The target is the HTH OST-type domain-containing protein from Rodentibacter trehalosifermentans.

Target sequence: MKKNDDIESNINYDEIKKAFEKVEKNGTALLSTFAESLNRIGFQYKSHGYKRFFDFCNDLEGYEIISHDDDQTFSIKPQN

Starting nanobody, numbered sequentially along the chain: QVQLQESGGGLVQAGGSLRLSCAASGSDLGIIRWDWDRQAPGKQRELVATINILGRINYADSVKGRFTISRDNAKNTVYLQMNSLKPEDTAVYYCNAKEFLYSGTWDDYWGQGTQVTVSS

A model of the two together, with the target as the first chain:
């Protein structure tokens, strides 16, 4: 089934940045804390076509995900 | 309700190979990490291999070079290819999946285990 007609909403990167800045420490935020910050403002990653939050974060332009030593805790930070 | 189902265990001669599979029931699961553990009779449970959502892989020293973990995200399935099997690999093998929840926490799911027996 063709899906190119599904509207992919533009991500409001100012909103993303503000949510990140509320919870970052030294330029990095735990992914769990970032999720809580986005959730608190009513951000819905599924409205942008993602089935899983991690996939949304992994696609987020200008940010990167860091795996911690336990391989199950993750953080997010701006690139550069 | 998420359930894990292992398959592929059995009896094999030393030097042989087996491939374990573990599939999670459900759709749109946010699995961030898969583990394979094993437990031989009278021994402590041992982490054998892990793969996380970013593709970082770790192995127990005792299986490095012989076992390979892999996954198929579309099928919510993890695999363990076990080559050059030794009698000391005899154990019940368990799969474990960790799901990240948008609430900021995670859930942990375990399979029932599959017996691997390696005869000399």
């Amino acid at each position: 089934m063709k899906k190119n007609d599904d509207i992919e909403s533009n991500i409001n990167y100012d909103e993303i940045k503000k949510a990140f800045e509320k919870v970052e420490k030294n330029g990095t935020a735990l992914l769990s804390t970032f999720a809580e910050s986005l959730n608190r403002i009513g951000f819905q990653y599924k409205s942008h076509g993602y089935k899983r939050f991690f996939d949304f974060c992994n696609d987020l332009e200008g940010y990167e995900i860091i795996s911690h030593d336990d391989d199950q805790t993750f953080s997010i930070k701006p690139q550069n | 309700q998420v359930q894990l189902q292992e398959s592929g265990g059995g009896l094999v001669q030393a030097g042989g190979s087996l491939r374990l599979s573990c599939a999670a029931s459900g759709s749109d699961l946010g699995i961030i990490r898969w583990d394979w553990d094993r437990q031989a009779p009278g021994k402590q449970r041992e982490l054998v291999a892990t793969i996380n959502i970013l593709g970082r892989i770790n192995y127990a020293d005792s299986v490095k070079g012989r076992f390979t973990i892999s996954r198929d995200n579309a099928k919510n399935t993890v695999y363990l290819q076990m080559n050059s099997l030794k009698p000391e690999d005899t154990a019940v093998y368990y799969c474990n999946a960790k799901e990240f929840l948008y609430s900021g926490t995670w859930d942990d799911y375990w399979g029932q285990g599959t017996q691997v027996t390696v005869s000399s």

All structures and changes in binding described here are computed, and none has been confirmed by measurement.

## N52R

True or false: compared with the starting design, N52R changes predicted binding very little. False; it deteriorates. In the binder's CDR2, N52 hydrogen-bonds to the target's S67 and D71 backbone while resting against D71 and F74. With arginine, the model cannot place the binder reliably. A positive charge near D71 looks attractive, but the long side chain probably does not fit where the compact amide does. The starting design remains the incumbent.

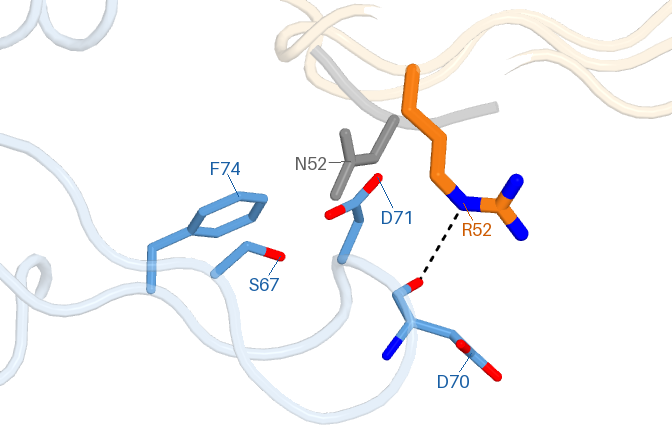
N52R near target S67, D70, D71 and F74, with the old side chain gray, the new one orange and target residues blue. In every panel, a dashed line is a polar contact in that particular model; the description keeps to bonds found in a majority of the models.

## Y102F

Is the Y102F variant predicted to be the better binder? No, it is comparable, and the incumbent stays. The binder's Y102, in CDR3, lies against target A35, L38, N39, Y45 and F53 and hydrogen-bonds to the backbone of F43. Phenylalanine loses that bond but keeps the packing, and its backbone bonds to target N39. Elsewhere, binder R56 loses a bond to target S67. The ring appears to matter more than its hydroxyl.

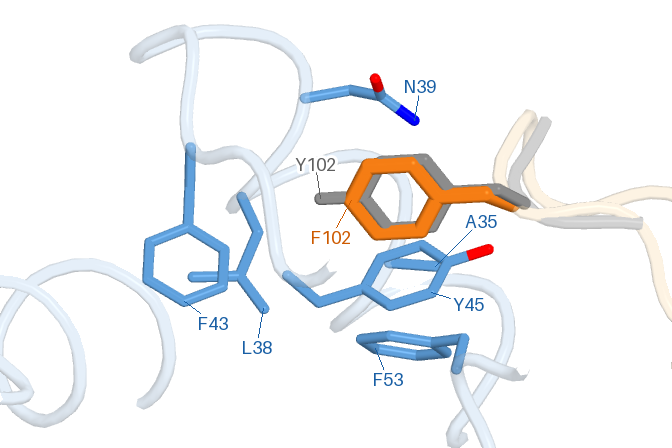
Y102F with target A35, L38, N39, F43, Y45 and F53.

## N52D

Would N52D be a step backward in the predictions? Yes, binding worsens, and the mutation is dropped. The variant has no dependable modelled position on the target. Aspartate is about the size of asparagine, but it cannot donate a hydrogen bond to the target's D71 backbone, and it brings negative charge beside that acidic residue. Together with N52R, this suggests the site needs a small, neutral donor.

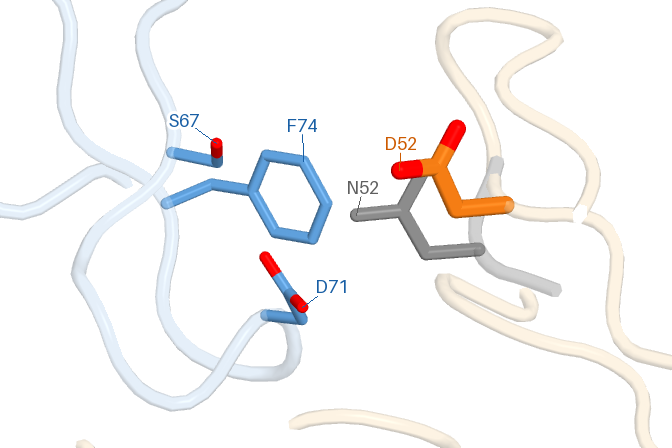
N52D beside target S67, D71 and F74.

## R33W

Is the target predicted to be bound less tightly after R33W? No, more tightly. The binder's R33, in CDR1, hydrogen-bonds to the backbone of target D70 and leans on Q72. Tryptophan gives up that bond and lies against both D71 and Q72, while binder R56 loses its bond to the target's H68 backbone. A broad, rigid ring covering this loop seems to be worth more than the lost bonds. This variant becomes the incumbent.

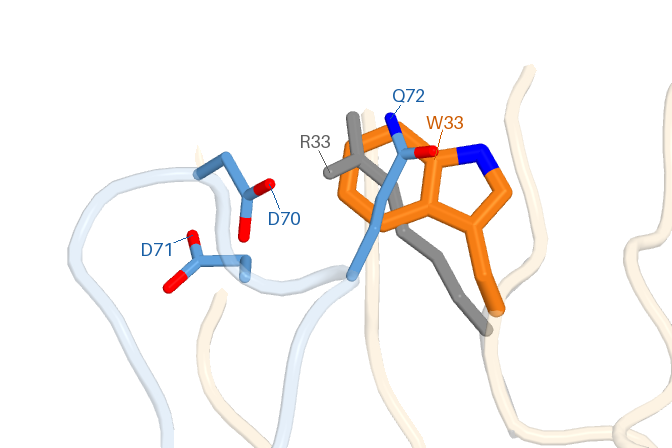
R33W at the target loop containing D70, D71 and Q72.

## Y102H

True or false: Y102H leaves predicted binding close to the incumbent's. False; it deteriorates sharply. The binder's tyrosine packs among target A35, L38, N39, Y45 and F53, whereas histidine leaves the docking uncertain. Since phenylalanine is tolerated, the missing hydroxyl is an unlikely cause. Histidine is probably too small and polar for this largely hydrophobic patch, and tyrosine stays.

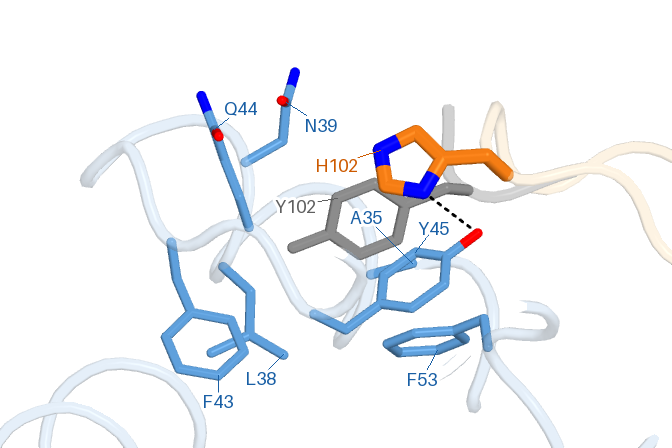
Y102H with target A35, L38, N39, F43, Q44, Y45 and F53.

## S103D

Does S103D make a better binder in the model? No, a comparable one. At this CDR3 position, serine and aspartate alike only graze the target's E36 and N39, which may be why the added charge matters little. A backbone hydrogen bond appears between binder N73 and target R52, without a clear benefit. The incumbent is unchanged.

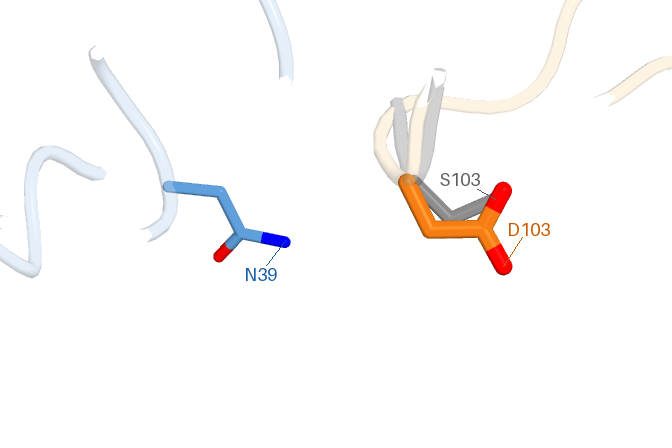
S103D near target N39.

## D28S

Would D28S set the binder back? Yes, predicted binding worsens greatly, so aspartate is kept. The binder's D28, in CDR1, rests against target K51, and the serine variant has no reliable docked arrangement. That lone contact hardly explains so large a loss. Attraction to the basic K51 and R52, or a role in shaping CDR1, could contribute.

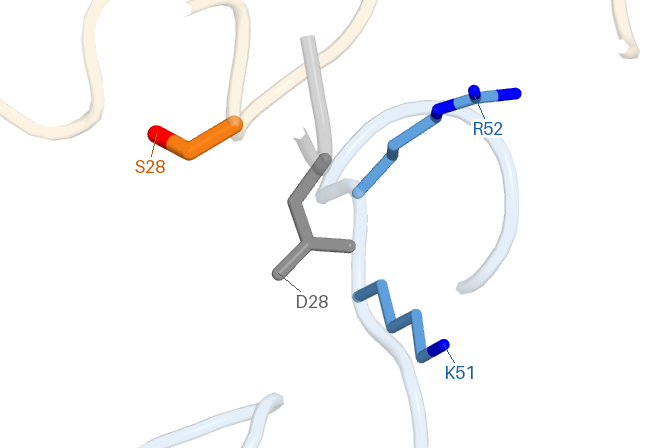
D28S, with the variant laid onto the earlier design's pose, near target K51 and R52.

## F100H

Is a weaker hold on the target expected after F100H? Yes, much weaker. The binder's F100, in CDR3, sits against target L31, S32, A35 and F53, all in helices. With histidine, the model finds no trustworthy placement. This mostly nonpolar surface probably offers little to repay burying histidine's ring nitrogens. F100 is retained.

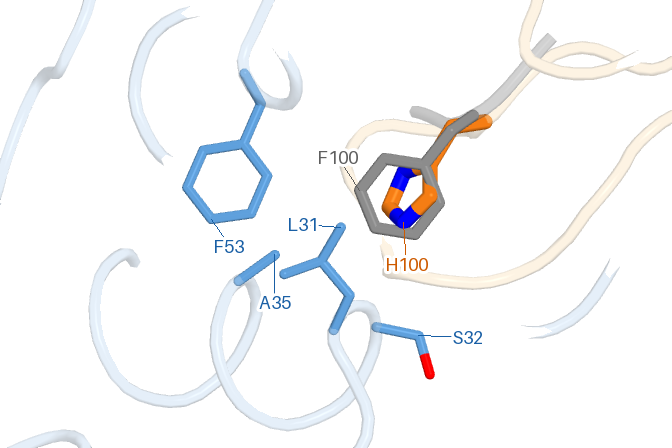
F100H with target L31, S32, A35 and F53.

## I53Y

True or false: I53Y makes little difference to predicted binding. False; it falls steeply, and the variant is set aside. The binder's I53, in CDR2, nestles against the target's F54 and F74. Tyrosine might seem a natural partner for two aromatic rings, yet the complex can no longer be modelled with confidence. Its greater length and polar tip may both be unwelcome here.

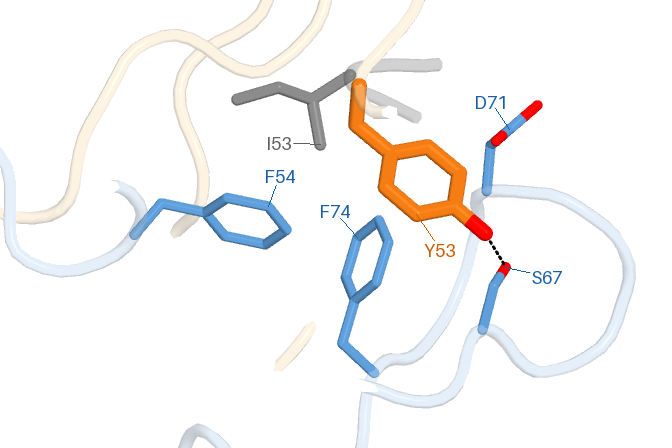
I53Y near target F54, S67, D71 and F74.

## Y102P

Is the Y102P variant predicted to outdo the incumbent? No, it is far worse and is discarded. No convincing binding arrangement emerges. Proline lacks the large ring that reaches target L38, Y45 and F53, and it has no backbone NH to donate a hydrogen bond. It may also distort the binder's CDR3.

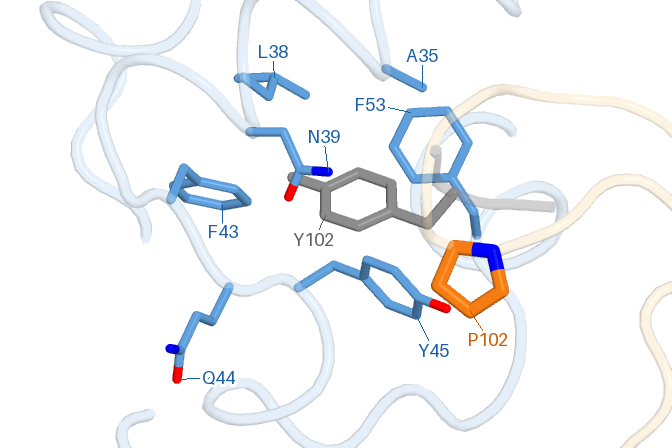
Y102P with target A35, L38, N39, F43, Q44, Y45 and F53.

## G30D

Would G30D be a step backward for this binder? No, it is predicted to be a large step forward. The binder's G30, in CDR1, only brushes target R52. Aspartate packs against target R52, F53 and F54 and hydrogen-bonds to the backbone of both phenylalanines. These lie at the start of a helix, where exposed NH groups favor a carboxylate, so the likely explanation is that D30 caps the helix.

Nearby, binder I32 gains contact with target F54 as binder L54 loses it, and binder N73 forms a backbone bond to target R52. Binder K98 switches from packing on target Q72 to hydrogen bonding with it, and binder R56 loses a bond to target S67. The new incumbent carries R33W+G30D.

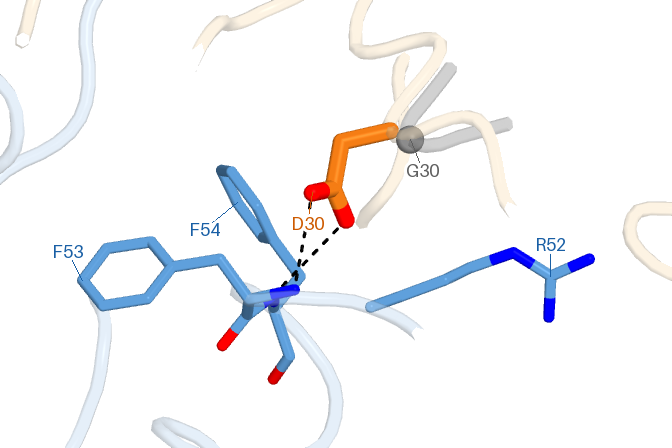
G30D beside target R52, F53 and F54.

## Y102P with D30 present

Is the target predicted to be bound less tightly when this incumbent takes Y102P? Yes, far less tightly. The variant can now be placed, but proline merely skims target A35 and Y45. The tyrosine's packing and its bonds to target N39 and F43 are gone, and binder K98 reverts to packing on target Q72. D30 apparently cannot make up for the missing ring, so Y102 stays.

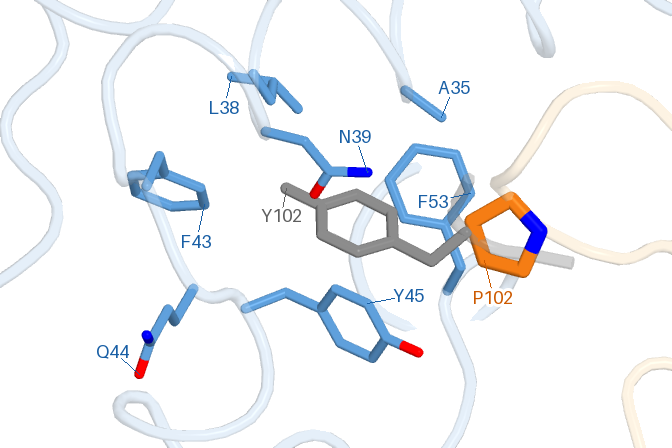
Y102P in the D30 design, with target A35, L38, N39, F43, Q44, Y45 and F53.

## Y102H with D30 present

True or false: in this incumbent, Y102H has little effect on predicted binding. False; it deteriorates greatly, and the mutation is dropped. Histidine packs only on target Y45, losing A35, L38, N39 and F53 along with both hydrogen bonds. Binder K98 again trades its bond to target Q72 for packing. Aromaticity alone seems insufficient without a larger, more hydrophobic ring.

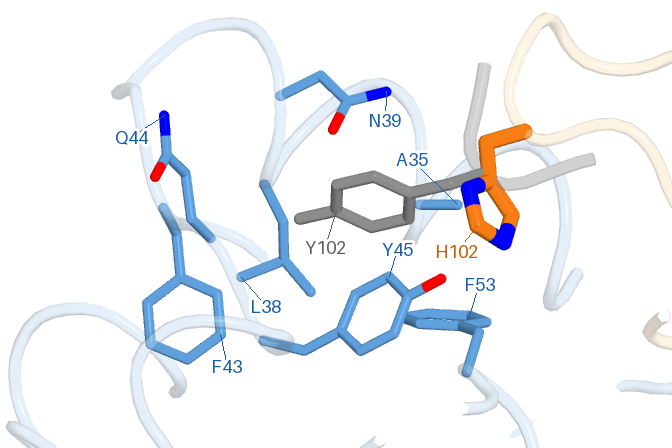
Y102H in the D30 design, with target A35, L38, N39, F43, Q44, Y45 and F53.

## F100Y

Is F100Y predicted to give the better binder? No, a far worse one, so phenylalanine stays. The binder's F100 now touches target L31, S32, A35, F53 and F54, but tyrosine keeps only F53. Binder D30 also stops packing on target F54, and binder Y102 and K98 lose bonds to target N39 and Q72, respectively. The hydroxyl probably has neither room nor a partner. As with histidine, a more polar ring fares badly here.

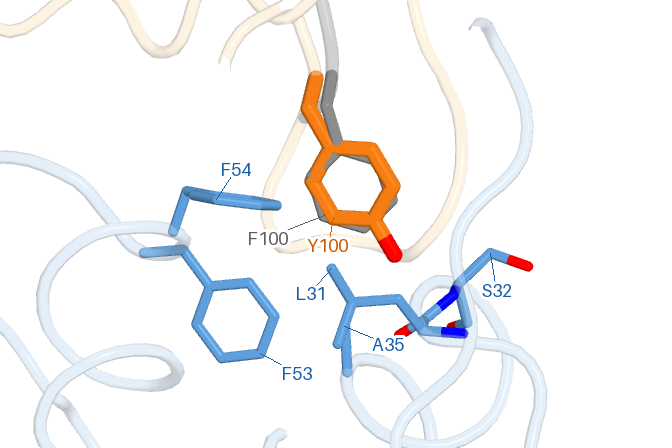
F100Y with target L31, S32, A35, F53 and F54.

## I53Q

Would I53Q be a backward step in the model? Yes, a large one, and the incumbent stands. Glutamine touches target F54 and F74 just as isoleucine does, while binder R56 regains a bond to target S67 in place of packing, and binder K98 packs on target Q72. These contacts do not explain the loss. A plausible reason is the cost of burying an amide against two phenylalanines. Together with I53Y, this points to a compact hydrophobic residue.

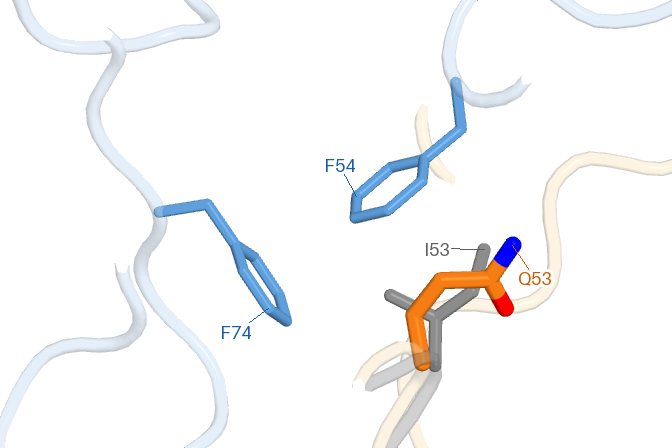
I53Q against target F54 and F74.

## W106Q

Is the target expected to be bound less tightly after W106Q? No, more tightly, and this variant becomes the incumbent. The binder's W106, in CDR3, packs on target Q72 in the starting design but has no lasting contact by this stage. Glutamine only grazes Q72. Binder R56 regains its bond to target S67, and binder K98 trades its Q72 bond for packing, but both shifts also occur in weaker variants. The contacts leave the gain unexplained, though removing an idle, bulky ring may help CDR3 settle.

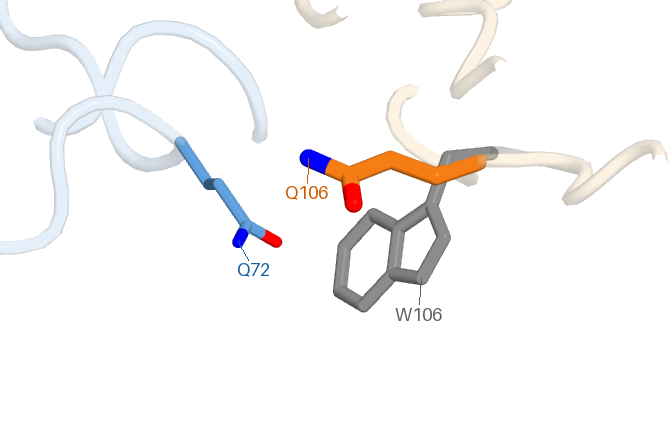
W106Q near target Q72.

## What the target wants

The best design overall carries G30D+R33W+W106Q and is predicted to bind far better than the starting nanobody.

Final sequence: QVQLQESGGGLVQAGGSLRLSCAASGSDLDIIWWDWDRQAPGKQRELVATINILGRINYADSVKGRFTISRDNAKNTVYLQMNSLKPEDTAVYYCNAKEFLYSGTQDDYWGQGTQVTVSS

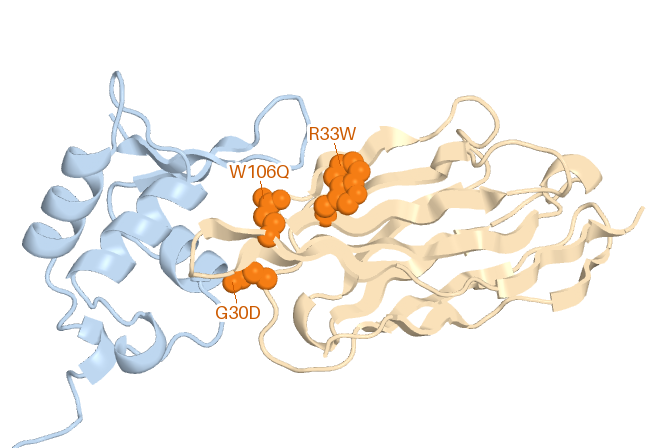
The whole final complex, with the target pale blue, the binder pale orange and the side chains that differ from the start as orange spheres.

The predictions favor hydrophobic side chains of the right shape on the target's nonpolar surfaces. Binder position 100 needs phenylalanine against the helical patch around target L31, A35 and F53. Position 102 accepts tyrosine or, in the one setting tried, phenylalanine against target L38, Y45 and F53. Position 53 suits isoleucine against target F54 and F74.

Around these, the predictions favor well-placed polar groups. Binder D30 meets the backbone at the start of the target's F53 helix, and binder D28 lies beside target K51. Binder N52 supplies a small neutral amide to target S67 and D71, supported by binder R56 and N58, which bond to D71 but are untested. Tryptophan at binder position 33 covers target D71 and Q72. At the binder's fringe, position 103 tolerates aspartate, and 106 does better with glutamine than tryptophan.

The changes the predictions disfavor in the binder are serine at 28, arginine or aspartate at 52, tyrosine or glutamine at 53, histidine or tyrosine at 100, and histidine or proline at 102.